The binder covered a patch of a lytic transglycosylase domain-containing protein, formed by two loop stretches, the N-terminus and parts of nearby helices. This surface mixed aliphatic, aromatic and proline side chains with several aspartates. The binder was an antibody Fv. Every verdict on binding below came from scoring interfaces in predicted structures, so neither structures nor outcomes were measured.

Target sequence: MVVAASAQSRVPERLTYAMVRAESAGDPTALSRTGAMGLMQLMPQTARAYRVDDPYDPWQNLVGGTRYLHDLLARYHGNVTLAVAAYNAGPRAVDRYRGIPPFTETRAYVSRVLRDLGS

Starting design: VH: QVQLQQSGTELMRPGASVKISCKAFGYTFTKYKMNWMKQRPGQGLDWIGYIFSDSGGTTNNRKFKGKATLTVDRSSSTAYMELSSLTSEDSAVYYCARQRVRRNIIDYWGQGTLVTVSA VL: DIVLTQSPTYLAVSLGQRATISCRASESVQLFDILLLHWYQQKPGQPPKLLIYRASNLASGIPARFSGSGSRTDFTLTINPVETDDVATYYCQQNLKKPYTFGSGTKLEIK

Backbone model:
């Protein structure tokens, strides 16, 4: 499932796995206190933008999340660190700070994903 | 206290259409998906699709594309399934069953609606 | 589509004994650590009732004599001890991939 969604959205499958683990620990029913939903923790506005009708459906969530990740990778010219930071903090914040925003949560998130990806 | 009450038996002729209702009691209708299943005598269960009770968005089994149309009326907490262009192959018991939007579990079923299509 | 193959089709078990029902999936129904395979009981003239969700979790109100196990493609429903109330048809169901699919069913009878 992850392999297929990653291939369809043209993102590295290892990166998708790392992000799913960091976002939800693989729980398709995950709901954060701020409203992020499912395997890749899609916020409602992101789910709408990527036409995710059921964000708790594993396939739809993965396709929407990997499409968003693809667009972030394109925005940051393949820079994985910046795309991962933008996934967590939003691309506006990454653009504003010209790098990883100085947010404790975002920096920890980027470190966790990159550590998983390098292991 | 959770109850799904389906409309009664339908005796139909080939080529007609039929609309089956499923009225929900004892829970917040808009927090769930409504699934529909078909069961012919001596055969297993076929999943037709589901509908989000809040948005009216659907996901359908391609096997029933063009055959079954799912709708909801939020004001009456009622889900509907319309079967078109009836043939003898459509003779079955049809069930509605709820699925929590966040959960991937179908937990409560309606009593079933028998549809008989006779030449 | 994911095909769920149940065995046996018919099962006759003496009252008080163990019944074992198998469900094999044509592809894995496991997502990370989550098993999206469920078990339903259907008595004659009644709708299906949820017994076990996510392979091994008892649904609300279901007696502990029902249990489930398995992973990836191979799953088992166990009824121990079998009681007269257990005469029914049992279905496994997966909802990892669309379309959702059911097993062909296992009819349990008392010898």
């Amino acid at each position: 499932m992850v392999v297929a969604a990653s291939a369809q959205s043209r993102v590295p499958e290892r990166l998708t796995y790392a992000m799913v683990r960091a976002e939800s620990a693989g729980d398709p029913t995950a709901l954060s206190r701020t409203g992020a939903m499912g395997l890749m923790q899609l916020m409602p506005q992101t789910a709408r933008a990527y036409r995710v009708d059921d964000p708790y459906d594993p396939w739809q969530n993965l396709v929407g999340g990997t499409r968003y990740l693809h667009d972030l990778l394109a925005r940051y010219h393949g820079n994985v660190t910046l795309a991962v930071a933008a996934y967590n903090a939003g691309p506006r914040a990454v653009d504003r700070y010209r790098g990883i925003p100085p947010f404790t949560e975002t920096r920890a998130y980027v470190s966790r994903v990159l550590r998983d990806l390098g292991s | 206290q959770v109850q799904l009450q389906q409309s009664g038996t339908e005796l139909m002729r080939p080529g007609a259409s039929v609309k089956i209702s499923c009225k929900a009691f004892g829970y917040t209708f808009t927090k769930y998906k409504m699934n529909w299943m078909k069961q012919r005598p001596g055969q297993g269960l076929d999943w037709i699709g589901y509908i989000f009770s809040d948005s009216g968005g659907t996901t359908n089994n391609r096997k029933f594309k063009g055959k079954a149309t799912l709708t909801v009326d939020r004001s009456s907490s009622t889900a509907y399934m319309e079967l078109s262009s009836l043939t003898s192959e459509d003779s079955a018991v049809y069930y509605c069953a709820r699925q929590r939007v966040r959960r991937n579990i179908i937990d409560y079923w309606g009593q079933g609606t028998l549809v008989t299509v006779s030449a | 589509d994911i095909v769920l193959t149940q065995s046996p089709t018919y099962l006759a078990v003496s009252l008080g004994q163990r019944a074992t029902i198998s469900c094999r999936a044509s592809e894995s129904v496991q997502l990370f650590d989550i098993l999206l395979l469920h078990w339903y009981q259907q008595k004659p003239g009644q709708p299906p009732k949820l017994l076990i969700y996510r392979a091994s979790n008892l649904a609300s109100g279901i007696p502990a004599r029902f249990s489930g196990s398995g992973s990836r493609t191979d799953f088992t429903l166990t009824i121990n001890p079998v009681e007269t109330d257990d005469v029914a048809t049992y279905y496994c169901q997966q909802n990892l991939k669309k379309p959702y699919t059911f097993g062909s069913g296992t009819k349990l009878e008392i010898k």

Numbering ran sequentially along each chain, not by an antibody scheme. Binder residues are marked VH or VL, and unmarked residues belong to the target. Initially, VH K33 and VL K98 formed salt bridges with D54 and D57, while CDR-H3 lay against T29, L31 and Y56, CDR-L1 against a largely nonpolar area, and CDR-L3 against M1. Each step tested a mutation on the baseline, the best design up to that point.

The first step was VH R103→L in CDR-H3, where the arginine only grazed T29. The predicted outcome for engagement of the target was an improvement, and the mutation was kept. The leucine rested against T29, probably suiting its methyl group better than a flexible, charged chain had. Neighboring VH N104 also gained a hydrogen bond to the Y56 backbone.

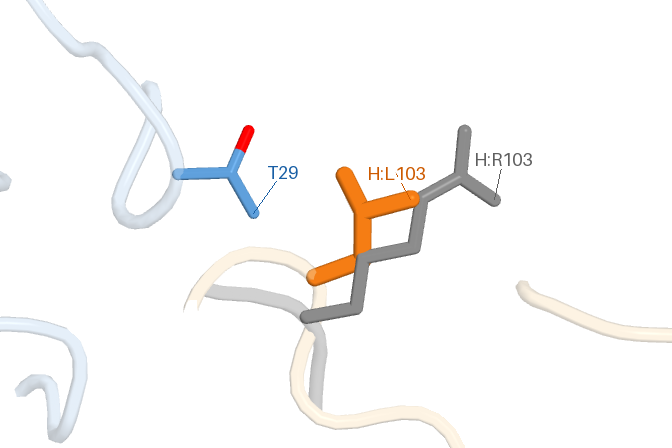
VH R103→L beside T29, with the old side chain in gray, the new one in orange and target residues in blue. In every panel, a dashed line is a polar contact in that particular model; the text counts only contacts that most of the models share.

VL F32→Y added a hydroxyl to a CDR-L1 ring that lay against V2, Y17, V20 and G26. With this mutation, predicted affinity fell sharply, and the baseline stood. The complex could not be modelled with confidence, so any explanation was tentative, but a hydroxyl may have been hard to accommodate among these mostly nonpolar neighbors.

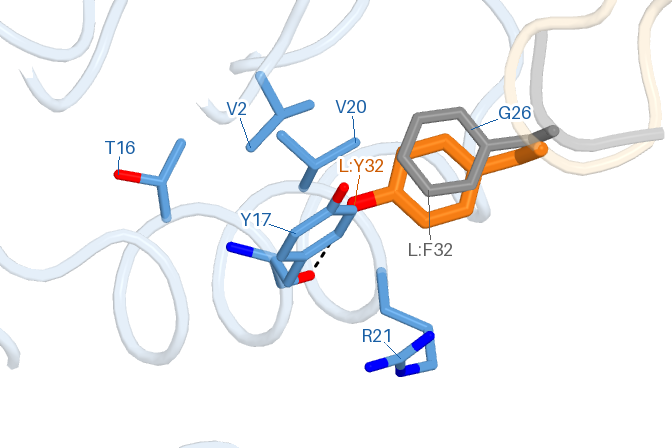
VL F32→Y with V2, T16, Y17, V20, R21 and G26.

Nearby, VL I34→F replaced an isoleucine that contacted P28. With the phenylalanine included, the binder was predicted to outbind the baseline, and the mutation was carried forward. The ring spanned G26, D27 and P28, suggesting that a broad, flat side chain covered this loop better than a branched one.

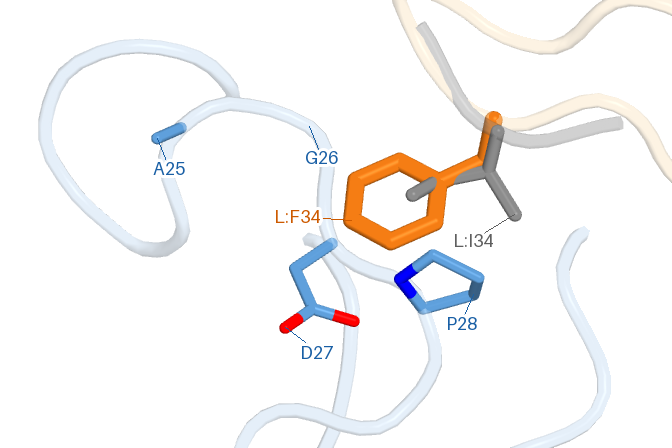
VL I34→F with A25, G26, D27 and P28.

VH R102→E reversed the charge of a CDR-H3 residue that hydrogen-bonded to the T29 backbone and lay along T29, L31 and Y56. Grafting it onto the baseline greatly loosened the modelled grip, and it was discarded. No reliable binding geometry emerged. Glutamate lacked arginine's reach and hydrogen-bond donors, which may have explained the loss.

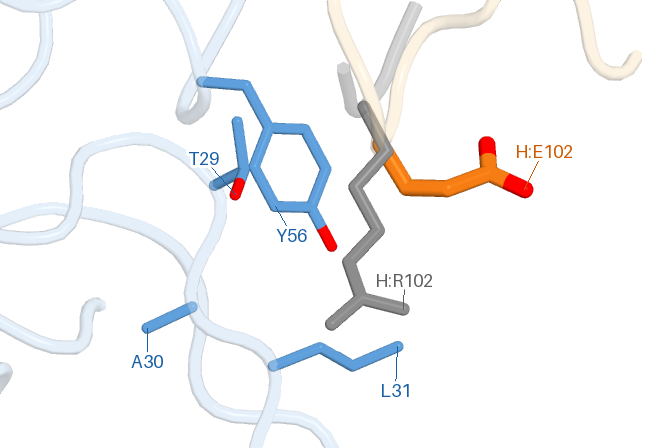
VH R102→E with T29, A30, L31 and Y56.

VH R102→M offered the same site a long, uncharged chain. Relative to the baseline, this variant was predicted to bind far worse, so arginine stayed. The binder's placement was again uncertain. Avoiding a negative charge was apparently not enough, which pointed to a need for the guanidinium group itself.

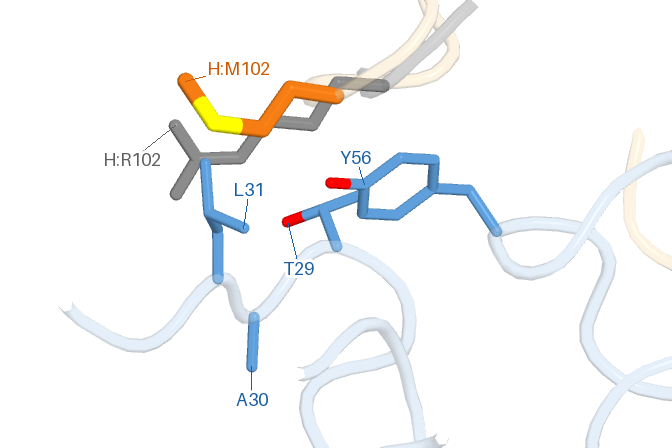
VH R102→M with T29, A30, L31 and Y56.

VH N104→Q lengthened the CDR-H3 amide that bonded to the Y56 backbone. The computed outcome was a gain in binding, and glutamine joined the baseline. It hydrogen-bonded to D54 and leaned on Y56. The extra methylene plausibly let it reach a charged partner while keeping contact with the tyrosine.

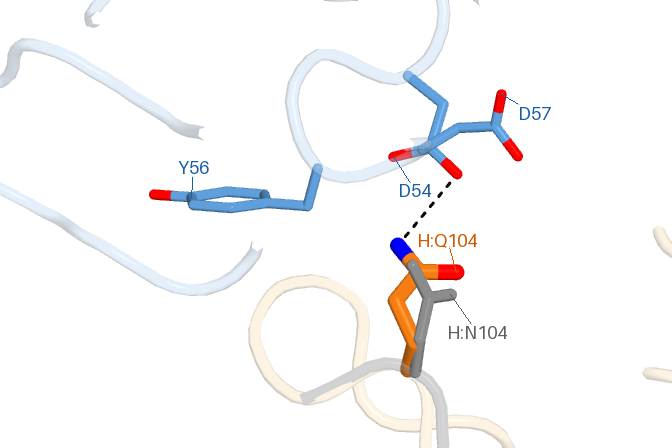
VH N104→Q with D54, Y56 and D57.

In CDR-L3, VL L96→D altered a leucine that sat against M1. With aspartate there, expected affinity fell, and the mutation was dropped. The new residue scarcely reached M1, and VL K97 lost its own contact with it. A short, charged side chain was probably a poor partner for methionine.

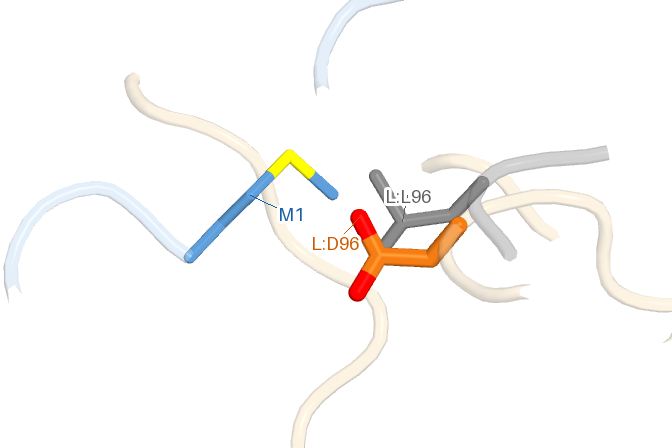
VL L96→D beside M1.

VL L36→F enlarged a CDR-L1 residue that only brushed P58. Carrying this mutation, the binder was predicted to outperform the baseline, and it was adopted. The ring met both P28 and P58, likely benefiting from the favorable stacking of aromatics on proline. Its neighbors adjusted too: VL L31 left P28 and L39 and gained M1, while VL F32 picked up L39.

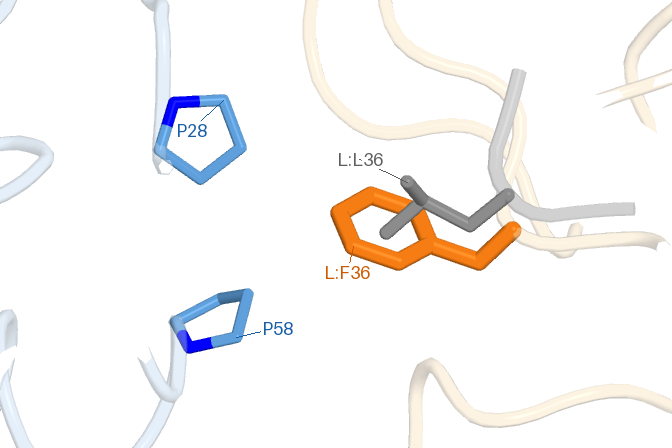
VL L36→F with P28 and P58.

VL F34→Y put a hydroxyl on the ring covering G26, D27 and P28. Adding it left the predicted grip essentially unchanged, so phenylalanine remained. Tyrosine hydrogen-bonded to D27 and still lay on D27 and P28, but no longer on G26. The new bond perhaps only repaid that loss and the cost of displacing water.

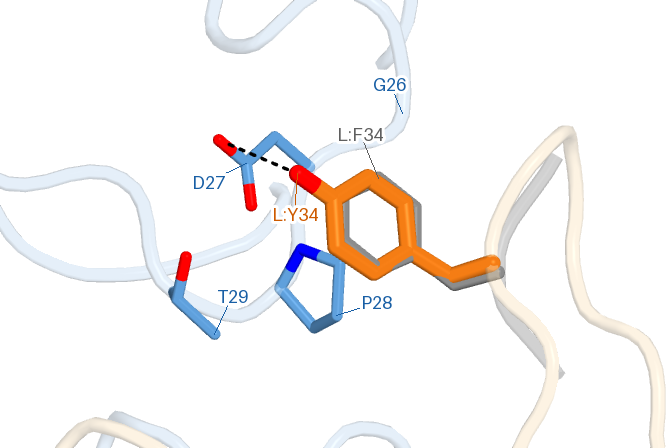
VL F34→Y with G26, D27, P28 and T29.

VL F32→M exchanged the ring, now touching V2, Y17, V20, G26 and L39, for a flexible nonpolar chain. The models indicated weaker binding than the baseline, and it was not retained. Methionine reached only V20 and G26, suggesting that the site required shape and bulk as well as hydrophobicity.

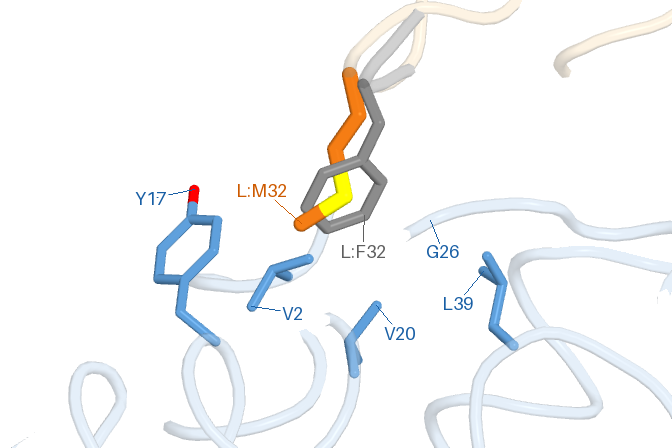
VL F32→M with V2, Y17, V20, G26 and L39.

VL F32→S put a small polar residue in place of that ring. The predicted result was a large loss, and the baseline held. Serine touched only G26, presumably leaving the site unfilled. The effects spread: VL L31 traded M1 for L39, VH R102 stopped packing against T29, and VH Q104 against Y56.

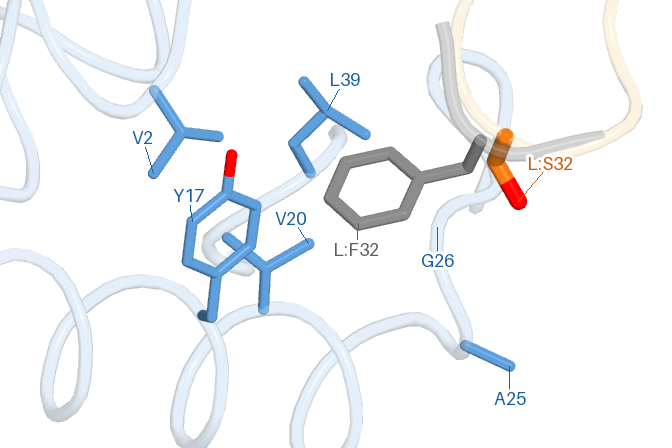
VL F32→S with V2, Y17, V20, A25, G26 and L39.

VH R102→T shortened the residue lying across T29, L31 and Y56. With threonine, computed affinity dropped steeply, and the mutation was rejected. It still touched T29 and Y56 but lost L31 and the backbone hydrogen bond. As with glutamate and methionine, the missing feature seemed to be a long side chain ending in hydrogen-bond donors.

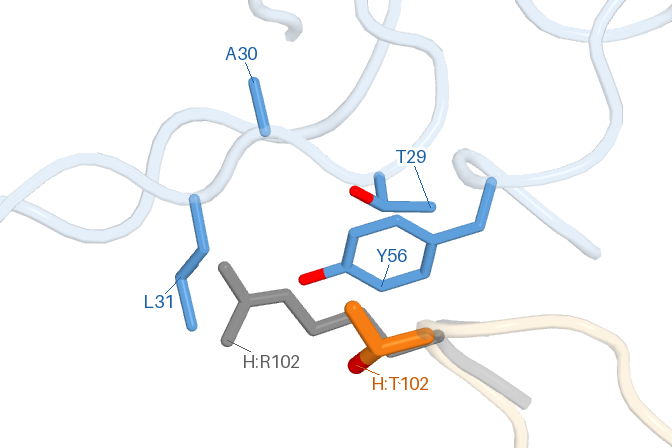
VH R102→T with T29, A30, L31 and Y56.

VL F32→K brought a positive charge to the phenylalanine's site beside V2, Y17 and V20. As long as lysine was present, the binder was expected to fall far short of the baseline, so it was set aside. Lysine hydrogen-bonded to the A25 backbone but made none of the ring's contacts, and VL L31 again swapped M1 for L39. The polar bond apparently could not replace the nonpolar packing.

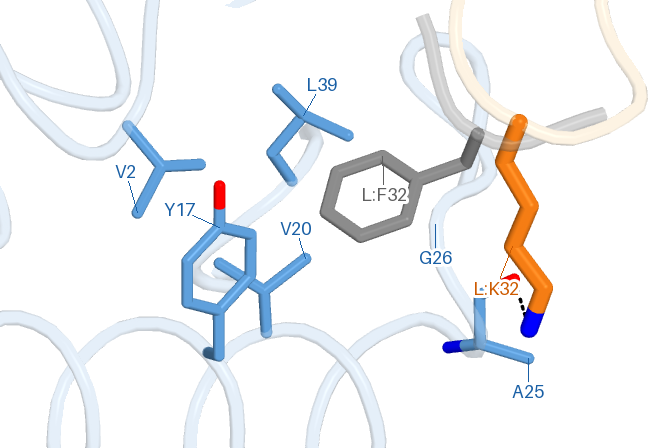
VL F32→K with V2, Y17, V20, A25, G26 and L39.

VL L96→I moved the branch point of a leucine that by now touched M1 and P58. This left the modelled grip about as it was, and leucine stayed. Isoleucine kept M1 but not P58. Considered alongside the aspartate variant, this suggested that nonpolar contact with M1 was what mattered here.

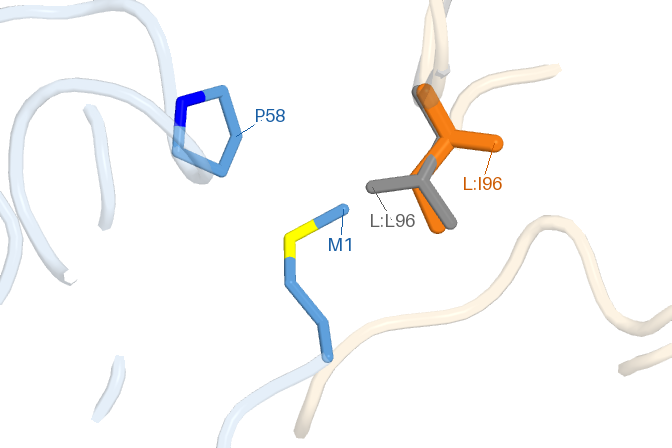
VL L96→I with M1 and P58.

VL F32→Y was then tested on the updated baseline, where the phenylalanine also reached L39. Relative to that baseline, it was predicted to bind worse, a milder setback than before, and was again discarded. Tyrosine kept only V20 and G26, and VL L31 lost M1. The hydroxyl probably prevented the ring from seating fully.

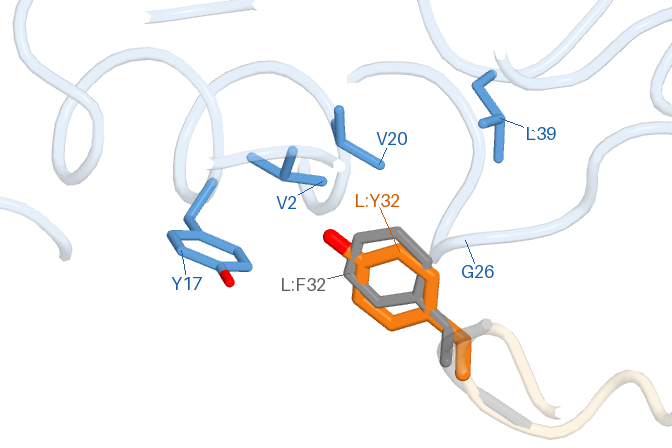
VL F32→Y with V2, Y17, V20, G26 and L39.

VH Y50→A removed a CDR-H2 ring that had initially hydrogen-bonded to D54 but now only skimmed D54 and Q60. The predicted outcome was no appreciable change, so tyrosine was retained. Alanine made no consistent contact with the target, implying that the ring had been contributing little by this stage.

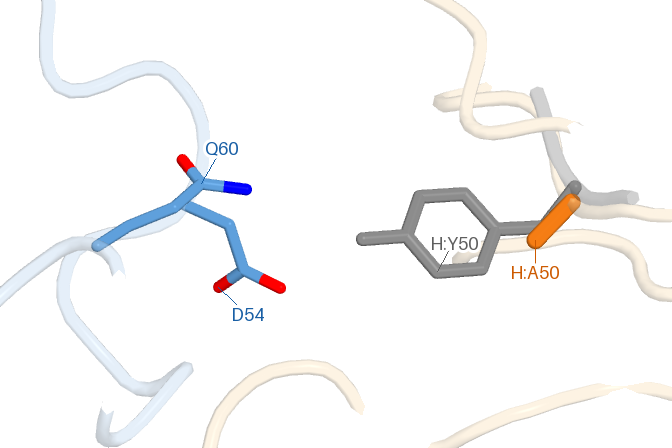
VH Y50→A with D54 and Q60.

The best design overall combined VH R103→L, VH N104→Q, VL I34→F and VL L36→F. It was predicted to bind far better than the starting design, with a confidently modelled interface.

Final design: VH: QVQLQQSGTELMRPGASVKISCKAFGYTFTKYKMNWMKQRPGQGLDWIGYIFSDSGGTTNNRKFKGKATLTVDRSSSTAYMELSSLTSEDSAVYYCARQRVRLQIIDYWGQGTLVTVSA VL: DIVLTQSPTYLAVSLGQRATISCRASESVQLFDFLFLHWYQQKPGQPPKLLIYRASNLASGIPARFSGSGSRTDFTLTINPVETDDVATYYCQQNLKKPYTFGSGTKLEIK

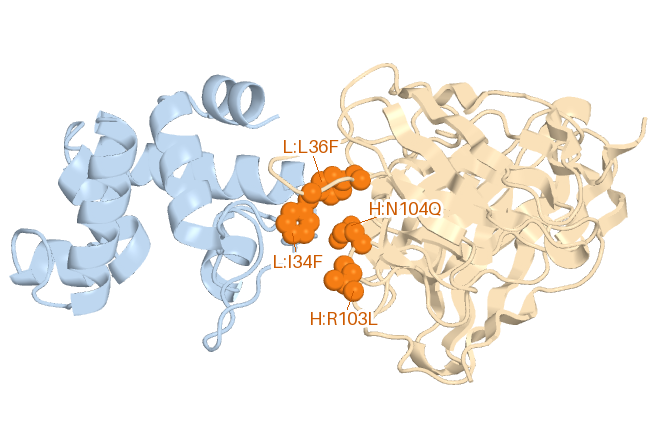
The final complex, with the target in pale blue, the binder in pale orange and side chains that differ from the start as orange spheres.

Against this target, the predictions favored above all phenylalanine at VL 32, filling the site around V2, Y17, V20, G26 and L39, and arginine at VH 102, bonding to the T29 backbone across L31 and Y56. They also favored aromatic rings at VL 34 and VL 36 over the G26–P28 loop and P58, leucine at VH 103 against T29, glutamine at VH 104 reaching D54, and leucine or isoleucine at VL 96 against M1. The salt bridges from VH K33 and VL K98 persisted but were never tested, while the ring at VH 50 appeared dispensable. The choices to avoid, according to the models, were polar, charged or slimmer side chains at VL 32, even tyrosine, the loss of arginine at VH 102, and aspartate beside M1.